A minibinder against the Activator of Hsp90 ATPase homologue 1/2-like C-terminal domain-containing protein

A phenylalanine near the end of the target's last helix stands out at this site, a hydrophobic ring flanked in sequence by acidic residues. The starting binder, three helices rich in arginine, covers it and reaches across to a neighbouring aromatic patch. All structures and binding effects here are computed, and however reasonable they look, none has been measured.

Target sequence: MKDFKKYFIIPATPDEVYLALTTEITARLWTGDEASIDPVEGGEFSMWDGAIIGKFISLEPGKKIVQQWYFGEQEEPSIVTLKLHEHKKGTSLEVNHLHIPDEAFDDIAEGWTNPYMASLIEFYEED

Starting binder: DPARILIRFLRRLYREYGLDDATLDEAWAIYRRYFLENDPEVRRALERRRRFWRRIRDRYFRRR

Here is the predicted structure of the unmutated complex.
């Protein structure tokens, strides 16, 4: 198993980014796809029509989101921690994704950049 | 990326019109369907994004 860590600059405030990551209708808007989100501890979420599914472990509004992603059978649960900090250009969003199966690592790492964060960045970028 | 055409349109609805969540959800469904039915480039781009994630999910669901 491997761990992924990367920072992304999102041109939106930490509160806006937090809501985009925890609000069902906003997630449908920036992904352009089906999403379902119950933003409470133990609440479940689904993005890209069930291609990403999991549950929230903890929620700190505007600051931090901890999730378990369901990847089927694993020895250790996949844990995603999203930390939000103010940045001159909006938000510095730290992704820390623990316990990625070795054979999925390259695909998951690519997916965080594109289409995950690319979609979120595109939604807030001005033309 | 042609998917941006839909995303930019939805961003405009989100930012400019002060719509409540229920109205945004209805607008999202209507306009997404419109683009999927009438713009093959947007449809293919959105399907590629979902397929990227679905391929990852499918590789792990073989054990569930």
């Amino acid at each position: 198993m491997k761990d992924f860590k990367k920072y992304f600059i999102i041109p939106a405030t930490p509160d806006e980014v937090y809501l985009a990551l925890t609000t069902e209708i906003t997630a449908r808007l920036w992904t352009g796809d089906e999403a379902s989100i119950d933003p409470v501890e133990g609440g479940e979420f689904s993005m890209w029509d069930g291609a990403i599914i999991g549950k929230f472990i903890s929620l700190e509004p505007g600051k931090k989101i901890v999730q378990q992603w369901y990847f089927g059978e694993q020895e250790e649960p996949s844990i995603v921690t999203l930390k939000l900090h103010e940045h001159k250009k909006g938000t510095s969003l730290e992704v820390n994704h623990l316990h990625i199966p070795d054979e999925a690592f390259d695909d998951i790492a690519e997916g965080w950049t594109n289409p995950y964060m690319a979609s979120l960045i595109e939604f807030y970028e001005e033309d | 990326d042609p998917a941006r055409i839909l995303i930019r349109f939805l961003r405009r609805l989100y930012r400019e019109y002060g719509l409540d969540d229920a109205t945004l959800d209805e607008a999202w469904a209507i306009y997404r369907r419109y683009f999927l039915e009438n713009d093959p480039e947007v449809r293919r781009a959105l399907e590629r994004r979902r397929r990227f994630w679905r391929r990852i999910r499918d590789r792990y669901f073989r054990r569930r």

Each trial changes the incumbent, the best binder so far, and is compared with it.

Trial 1. R57Q and R63Y replace two arginines near the binder's C-terminus. R57 lies against target A51 and hydrogen-bonds to the backbone of target G50, while R63 rests on target E73. The pair is predicted to be neutral, and the incumbent stays. Q57 keeps only the A51 contact and Y63 grazes target G72, suggesting that neither arginine is essential.

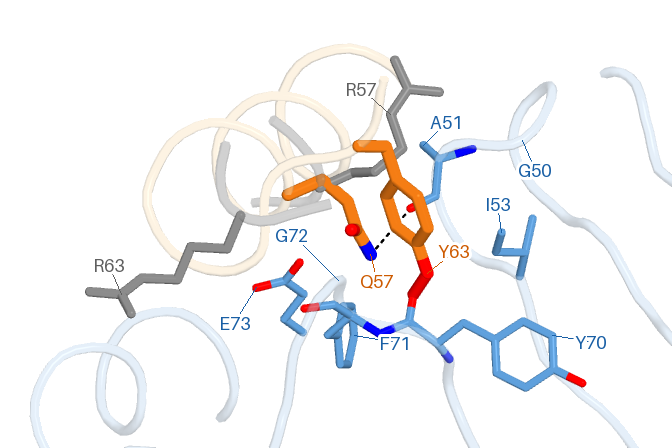
R57Q and R63Y near target G50, A51, G72 and E73, with old side chains gray, new ones orange and target residues blue. Dashes in these pictures mark polar contacts in a single prediction; the text follows the consensus of the predictions, so the two can differ.

Trial 2. I7M changes a helix 1 residue lying on target F123. R49A, in helix 3, removes an arginine that touches target P115, hydrogen-bonds to S119 and forms a salt bridge with E122. Predicted affinity is lower, and both changes are dropped. M7 shifts to target G32, while A49 touches target W48 and P115 but makes no polar bonds. Either change could be responsible.

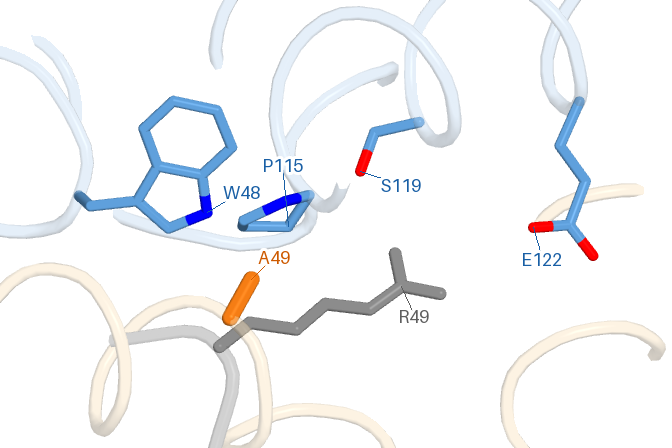
R49A with target W48, P115, S119 and E122.

Trial 3. Y14H alters a helix 1 tyrosine that sits against target T26, L29 and F123. The variant ranks lower and is set aside. H14 holds no lasting contact, and binder R11 loses its salt bridge to target D127. A smaller, more polar ring probably suits this largely hydrophobic patch less well.

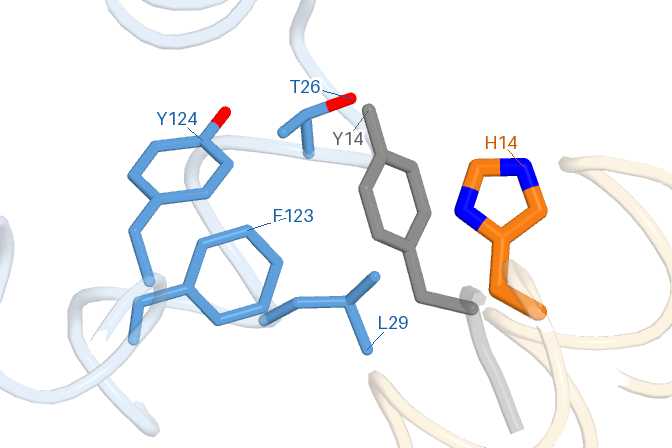
Y14H with target T26, L29, F123 and Y124.

Trial 4. W28F and F61L shrink two side chains. In helix 2, W28 covers target R28, L29, D33 and E34 and hydrogen-bonds to the backbone of that arginine; in helix 3, F61 only brushes target G72. Predicted affinity is higher, and both changes enter the incumbent. F28 gives up the hydrogen bond and lies on target R28, L29, G32 and D33, while L61 meets target F71. Either may fit more closely, but their effects are not separated.

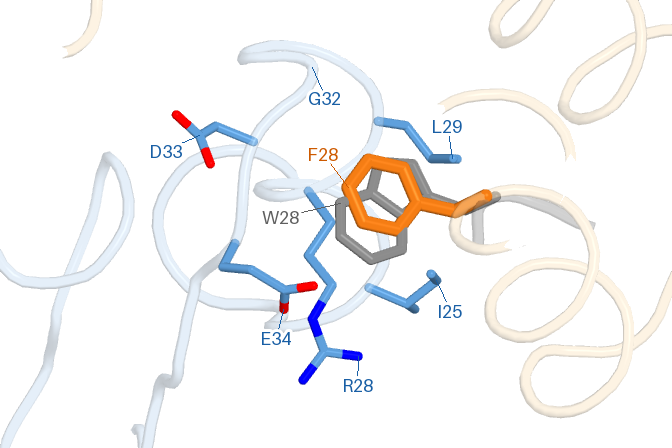
W28F with target R28, L29, G32, D33 and E34.

Trial 5. F52V replaces a helix 3 ring that spans target E110, G111 and P115. The change is predicted to be deleterious and is not kept. V52 reaches only P115. Glycine leaves a flat stretch on the target helix, which a ring probably covers better than a short, branched side chain.

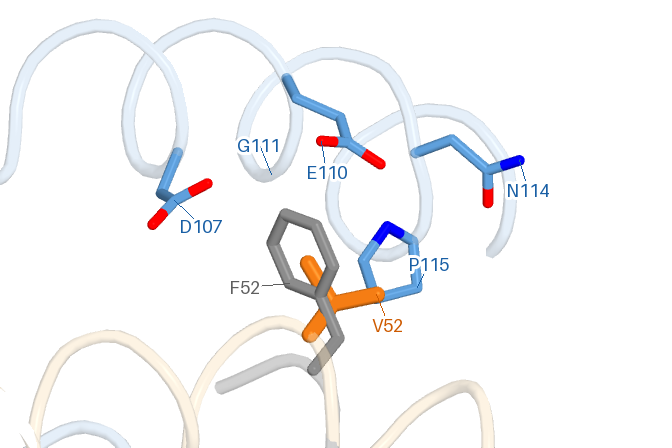
F52V with target E110, G111 and P115.

Trial 6. F28Y adds a hydroxyl to the ring lying on target R28, L29, G32 and D33. The result is far inferior by the score, so phenylalanine stays. Y28 hydrogen-bonds to the target backbone at R28 and D33 and touches I25, but leaves G32. Binder R8 and R11 lose their salt bridges to target E125 and D127. Accommodating the hydroxyl may shift the binder, at a cost the new bonds do not repay.

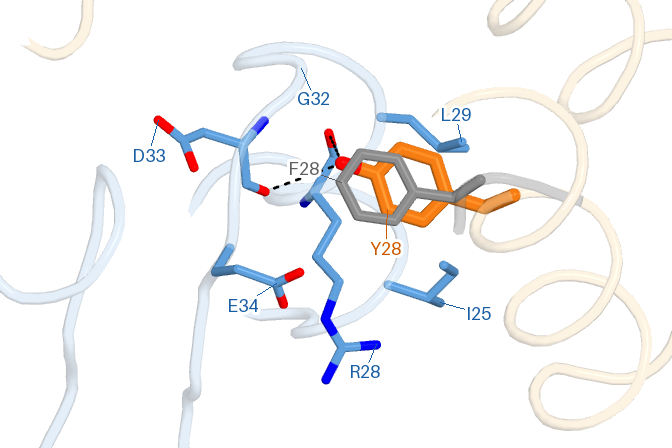
F28Y with target I25, R28, L29, G32 and D33.

Trial 7. R57K exchanges one positive side chain for another where the binder touches target A51 and bonds to the G50 backbone. Predicted affinity is about the same, and the incumbent stands. K57 makes both contacts. Together with the earlier glutamine, this suggests a permissive position.

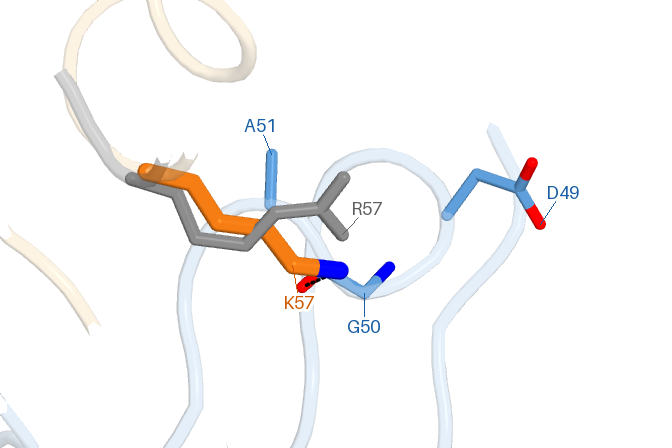
R57K with target D49, G50 and A51.

Trial 8. R4S removes a helix 1 arginine that lies on target E122 and pairs with E125, while F28L replaces the ring over target R28, L29, G32 and D33. The design ranks far lower and is discarded. S4 hydrogen-bonds to E122, and L28 retains only target R28 and L29. Leucine may cover too little of this surface, though R4S could share the blame.

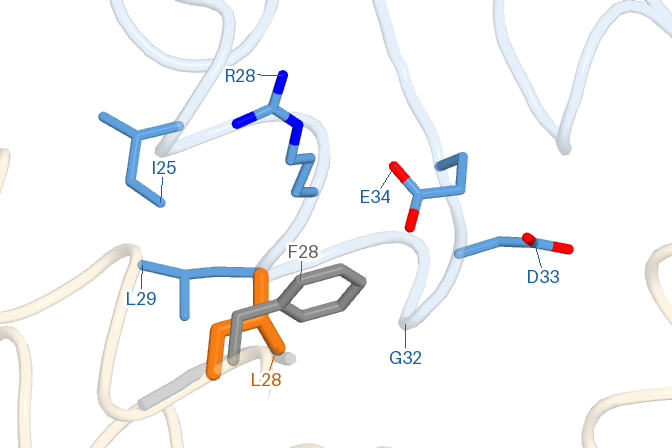
F28L with target R28, L29, G32 and D33.

Trial 9. R59A removes a salt bridge between binder helix 3 and target D107. The change is predicted to be tolerated, but brings no gain and is not adopted. A59 has no stable partner on the target. The bridge seems to add little, as is common for ion pairs exposed to water.

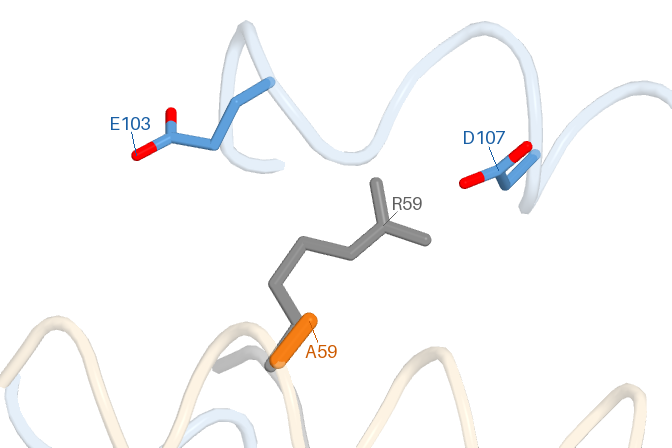
R59A with target E103 and D107.

Trial 10. F52H puts a polar ring in place of the phenyl group on target E110, G111 and P115. It is predicted to be beneficial and is carried forward. H52 keeps all three contacts and adds hydrogen bonds to the target backbone at D107 and G111. Binder R55 also gains a salt bridge to D107. Histidine likely preserves the flat coverage that valine lacks while engaging accessible backbone groups.

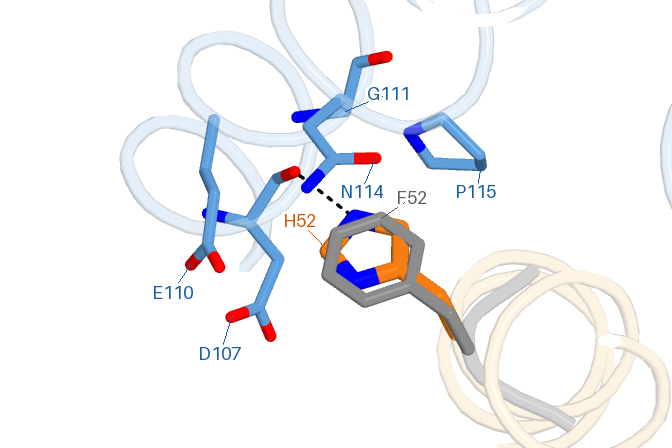
F52H with target D107, E110, G111 and P115.

Trial 11. R49K shortens the basic side chain that touches target P115, bonds to S119 and pairs with E122. Predicted affinity is much lower, and arginine is retained. K49 still reaches P115 and S119, but the salt bridge is gone. Arginine's longer, forked end seems necessary to engage S119 and E122 together, which also fits the earlier loss in the design carrying R49A.

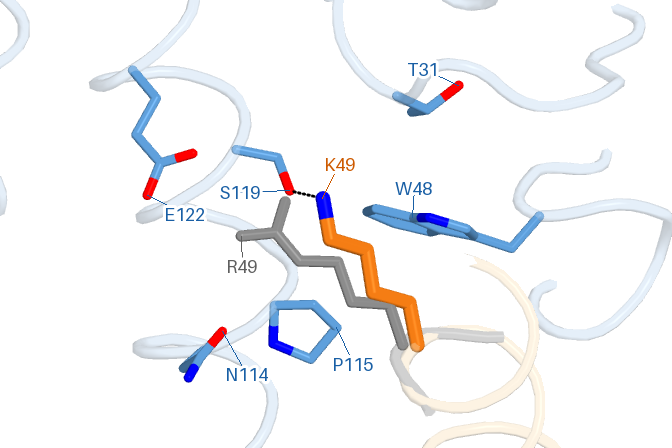
R49K with target P115, S119 and E122.

Trial 12. R4A and L6F both fall in helix 1, where R4 now only grazes target E122 and L6 hardly reaches target G32. The pair is superior by the score and joins the incumbent. A4 settles against E122 and F6 against G32. A small residue may let the helix approach while a larger one fills a gap, but neither change is tested alone.

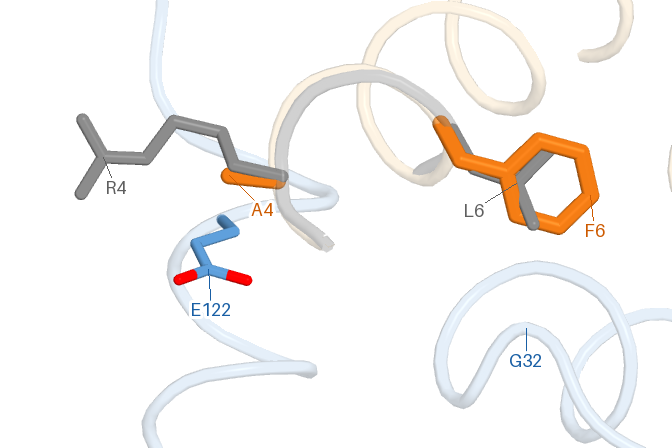
R4A and L6F with target G32 and E122.

Trial 13. Y14H is combined with L61F. Binder Y14 lies on target L29 and F123, and binder L61 on target I53 and Y70. The combination is predicted to be severely damaging and is dropped. Both new residues keep these partners, and F61 adds target F71, so the contacts do not account for the loss.

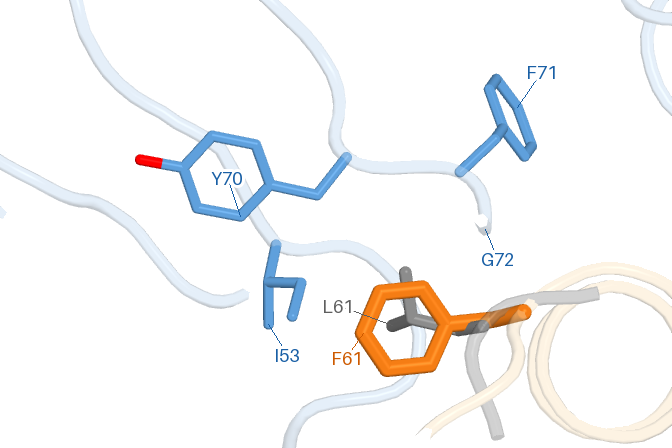
L61F with target I53, Y70, F71 and G72.

Trial 14. Y14H is now made alone, again at the contact with target L29 and F123. It ranks far lower, and tyrosine stays. H14 touches the same two residues, so the explanation may lie in how well a small polar ring buries them. This change could by itself account for the previous result.

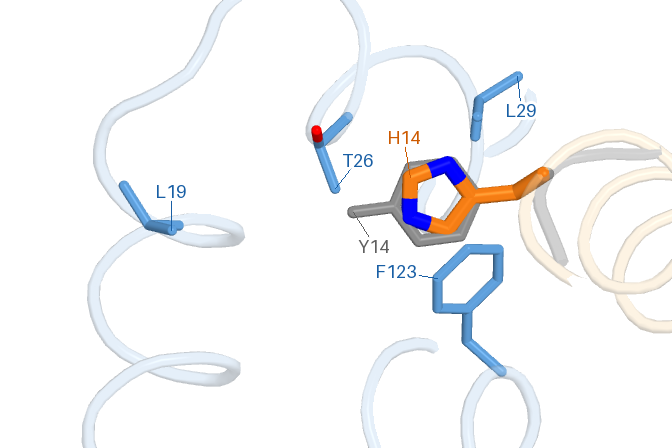
Y14H with target L19, T26, L29 and F123.

Trial 15. D25A removes a helix 2 aspartate that touches target I25 and pairs with target R28, while L61F replaces the leucine on target I53 and Y70. Predicted affinity is essentially unchanged, and neither is adopted. A25 barely reaches its old partners, and F61 moves to target F71, Q74, P101 and A104. Both changes may be harmless, or a gain may offset a loss.

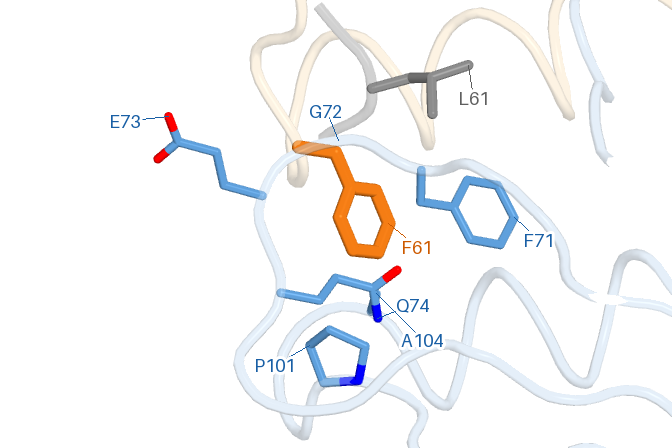
L61F with target F71, Q74, P101 and A104, the old binder overlaid on the new pose.

Trial 16. D21N neutralizes a helix 2 residue resting on target I25. H52N replaces the ring that covers target D107, E110, G111 and P115 and bonds to the backbone there. This design is far inferior by the score and is not kept. N21 still touches I25, whereas N52 loses all steady contact. That points to H52N as the likelier cause, and suggests that polarity without a ring is insufficient.

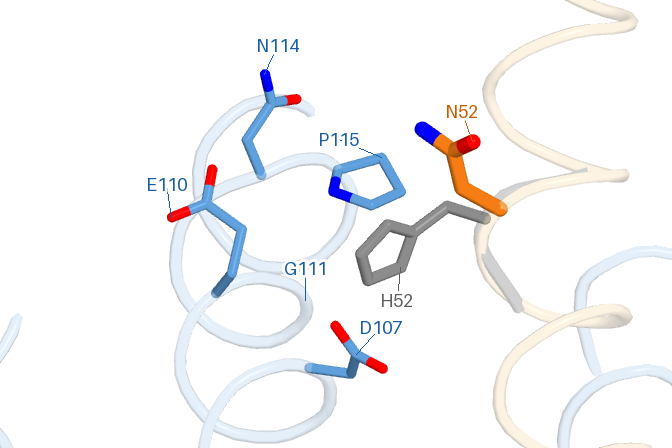
H52N with target D107, E110, G111 and P115.

Trial 17. D1S removes the binder's N-terminal aspartate, which sits near the like-charged target E122, and L61F again replaces the leucine on target I53 and Y70. The variant ranks lower, leaving the incumbent in place. S1 brushes E122, and F61 moves to target F71, Q74, P101, A104 and I108. Binder R55 loses its bridge to target D107. Rearrangement around helix 3 may outweigh any relief of repulsion, though the cause is not isolated.

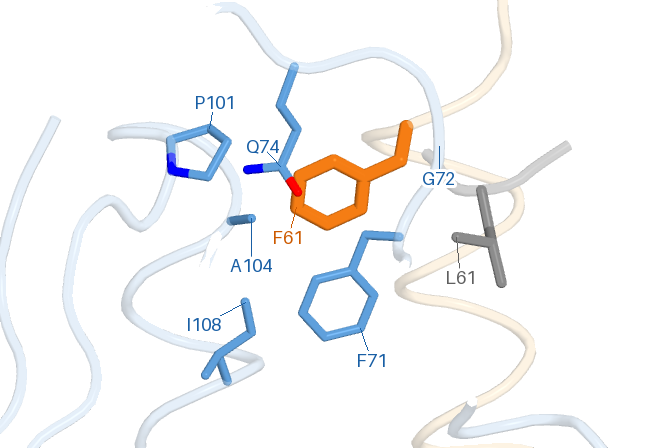
L61F with target F71, Q74, P101, A104 and I108, the old binder overlaid on the new pose.

Trial 18. A4R restores arginine where alanine meets target E122, and I56Y enlarges a helix 3 residue lying on target D107 and I108. Together they are predicted to be strongly deleterious and are discarded. R4 pairs with target E125. Y56 adds target F71, A104 and a hydrogen bond to the A51 backbone. However, binder I7 leaves target S119 and E122, and binder Y60 leaves A104. Extra bulk at either position may push neighbouring contacts apart.

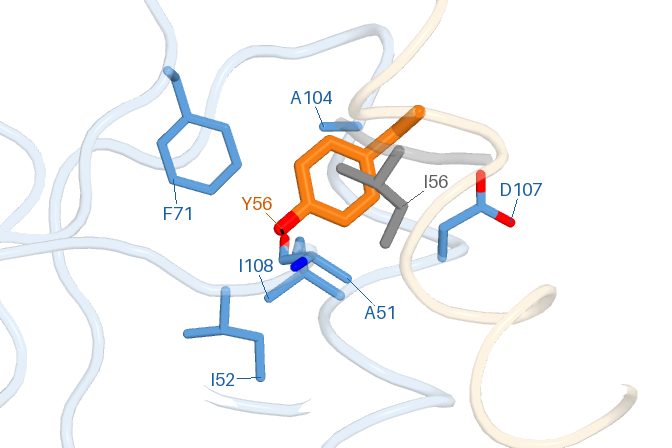
I56Y with target A51, F71, A104, D107 and I108.

Trial 19. R11Y replaces a helix 1 arginine that lies on target F123, bonds to the backbone of E122 and E125, and pairs with D127. R59E reverses the charge facing target D107. Predicted affinity is far lower, and neither change survives. Y11 touches target L29, F123 and Y124 but makes none of the polar bonds, while E59 sets one acid beside another. Both effects plausibly contribute, since simply removing the charge at 59 is tolerated.

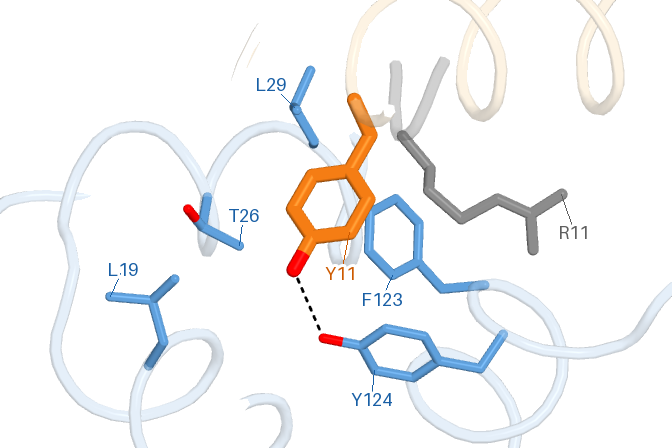
R11Y with target L29, F123 and Y124, the old binder overlaid on the new pose.

The best design is the one from trial 12, carrying R4A, L6F, W28F, F52H and F61L. It ranks far higher than the start, and its interface is predicted with confidence.

Final binder: DPAAIFIRFLRRLYREYGLDDATLDEAFAIYRRYFLENDPEVRRALERRRRHWRRIRDRYLRRR

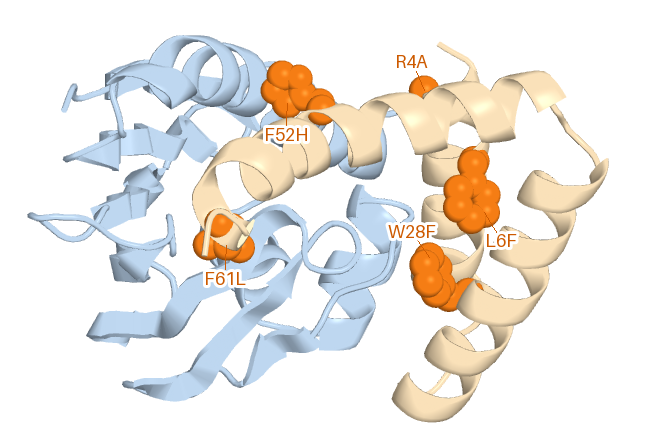
The final complex, with the target pale blue, the binder pale orange and side chains that differ from the start as orange spheres.

The predictions favor a binder that covers the target's hydrophobic patches with well-fitted rings. Single changes support tyrosine at binder 14 over target L29 and F123, phenylalanine rather than tyrosine at 28 over target R28 to D33, and histidine at 52 along target G111 and P115. They also support arginine at 49, reaching target S119 and E122.

Paired changes lend weaker support to binder A4, F6, I7, R11, I56 and L61. Binder W53 lies among target W48, W69 and Y116 and looks central, but is never varied. Positions 57 and 59 appear more forgiving.

The models argue against histidine at 14, lysine at 49 and ringless residues at 28 or 52, and less firmly against a bulky residue at 56 or an acid facing target D107. Extra hydrogen bonds and contacts seem worthwhile only when the surrounding fit is preserved.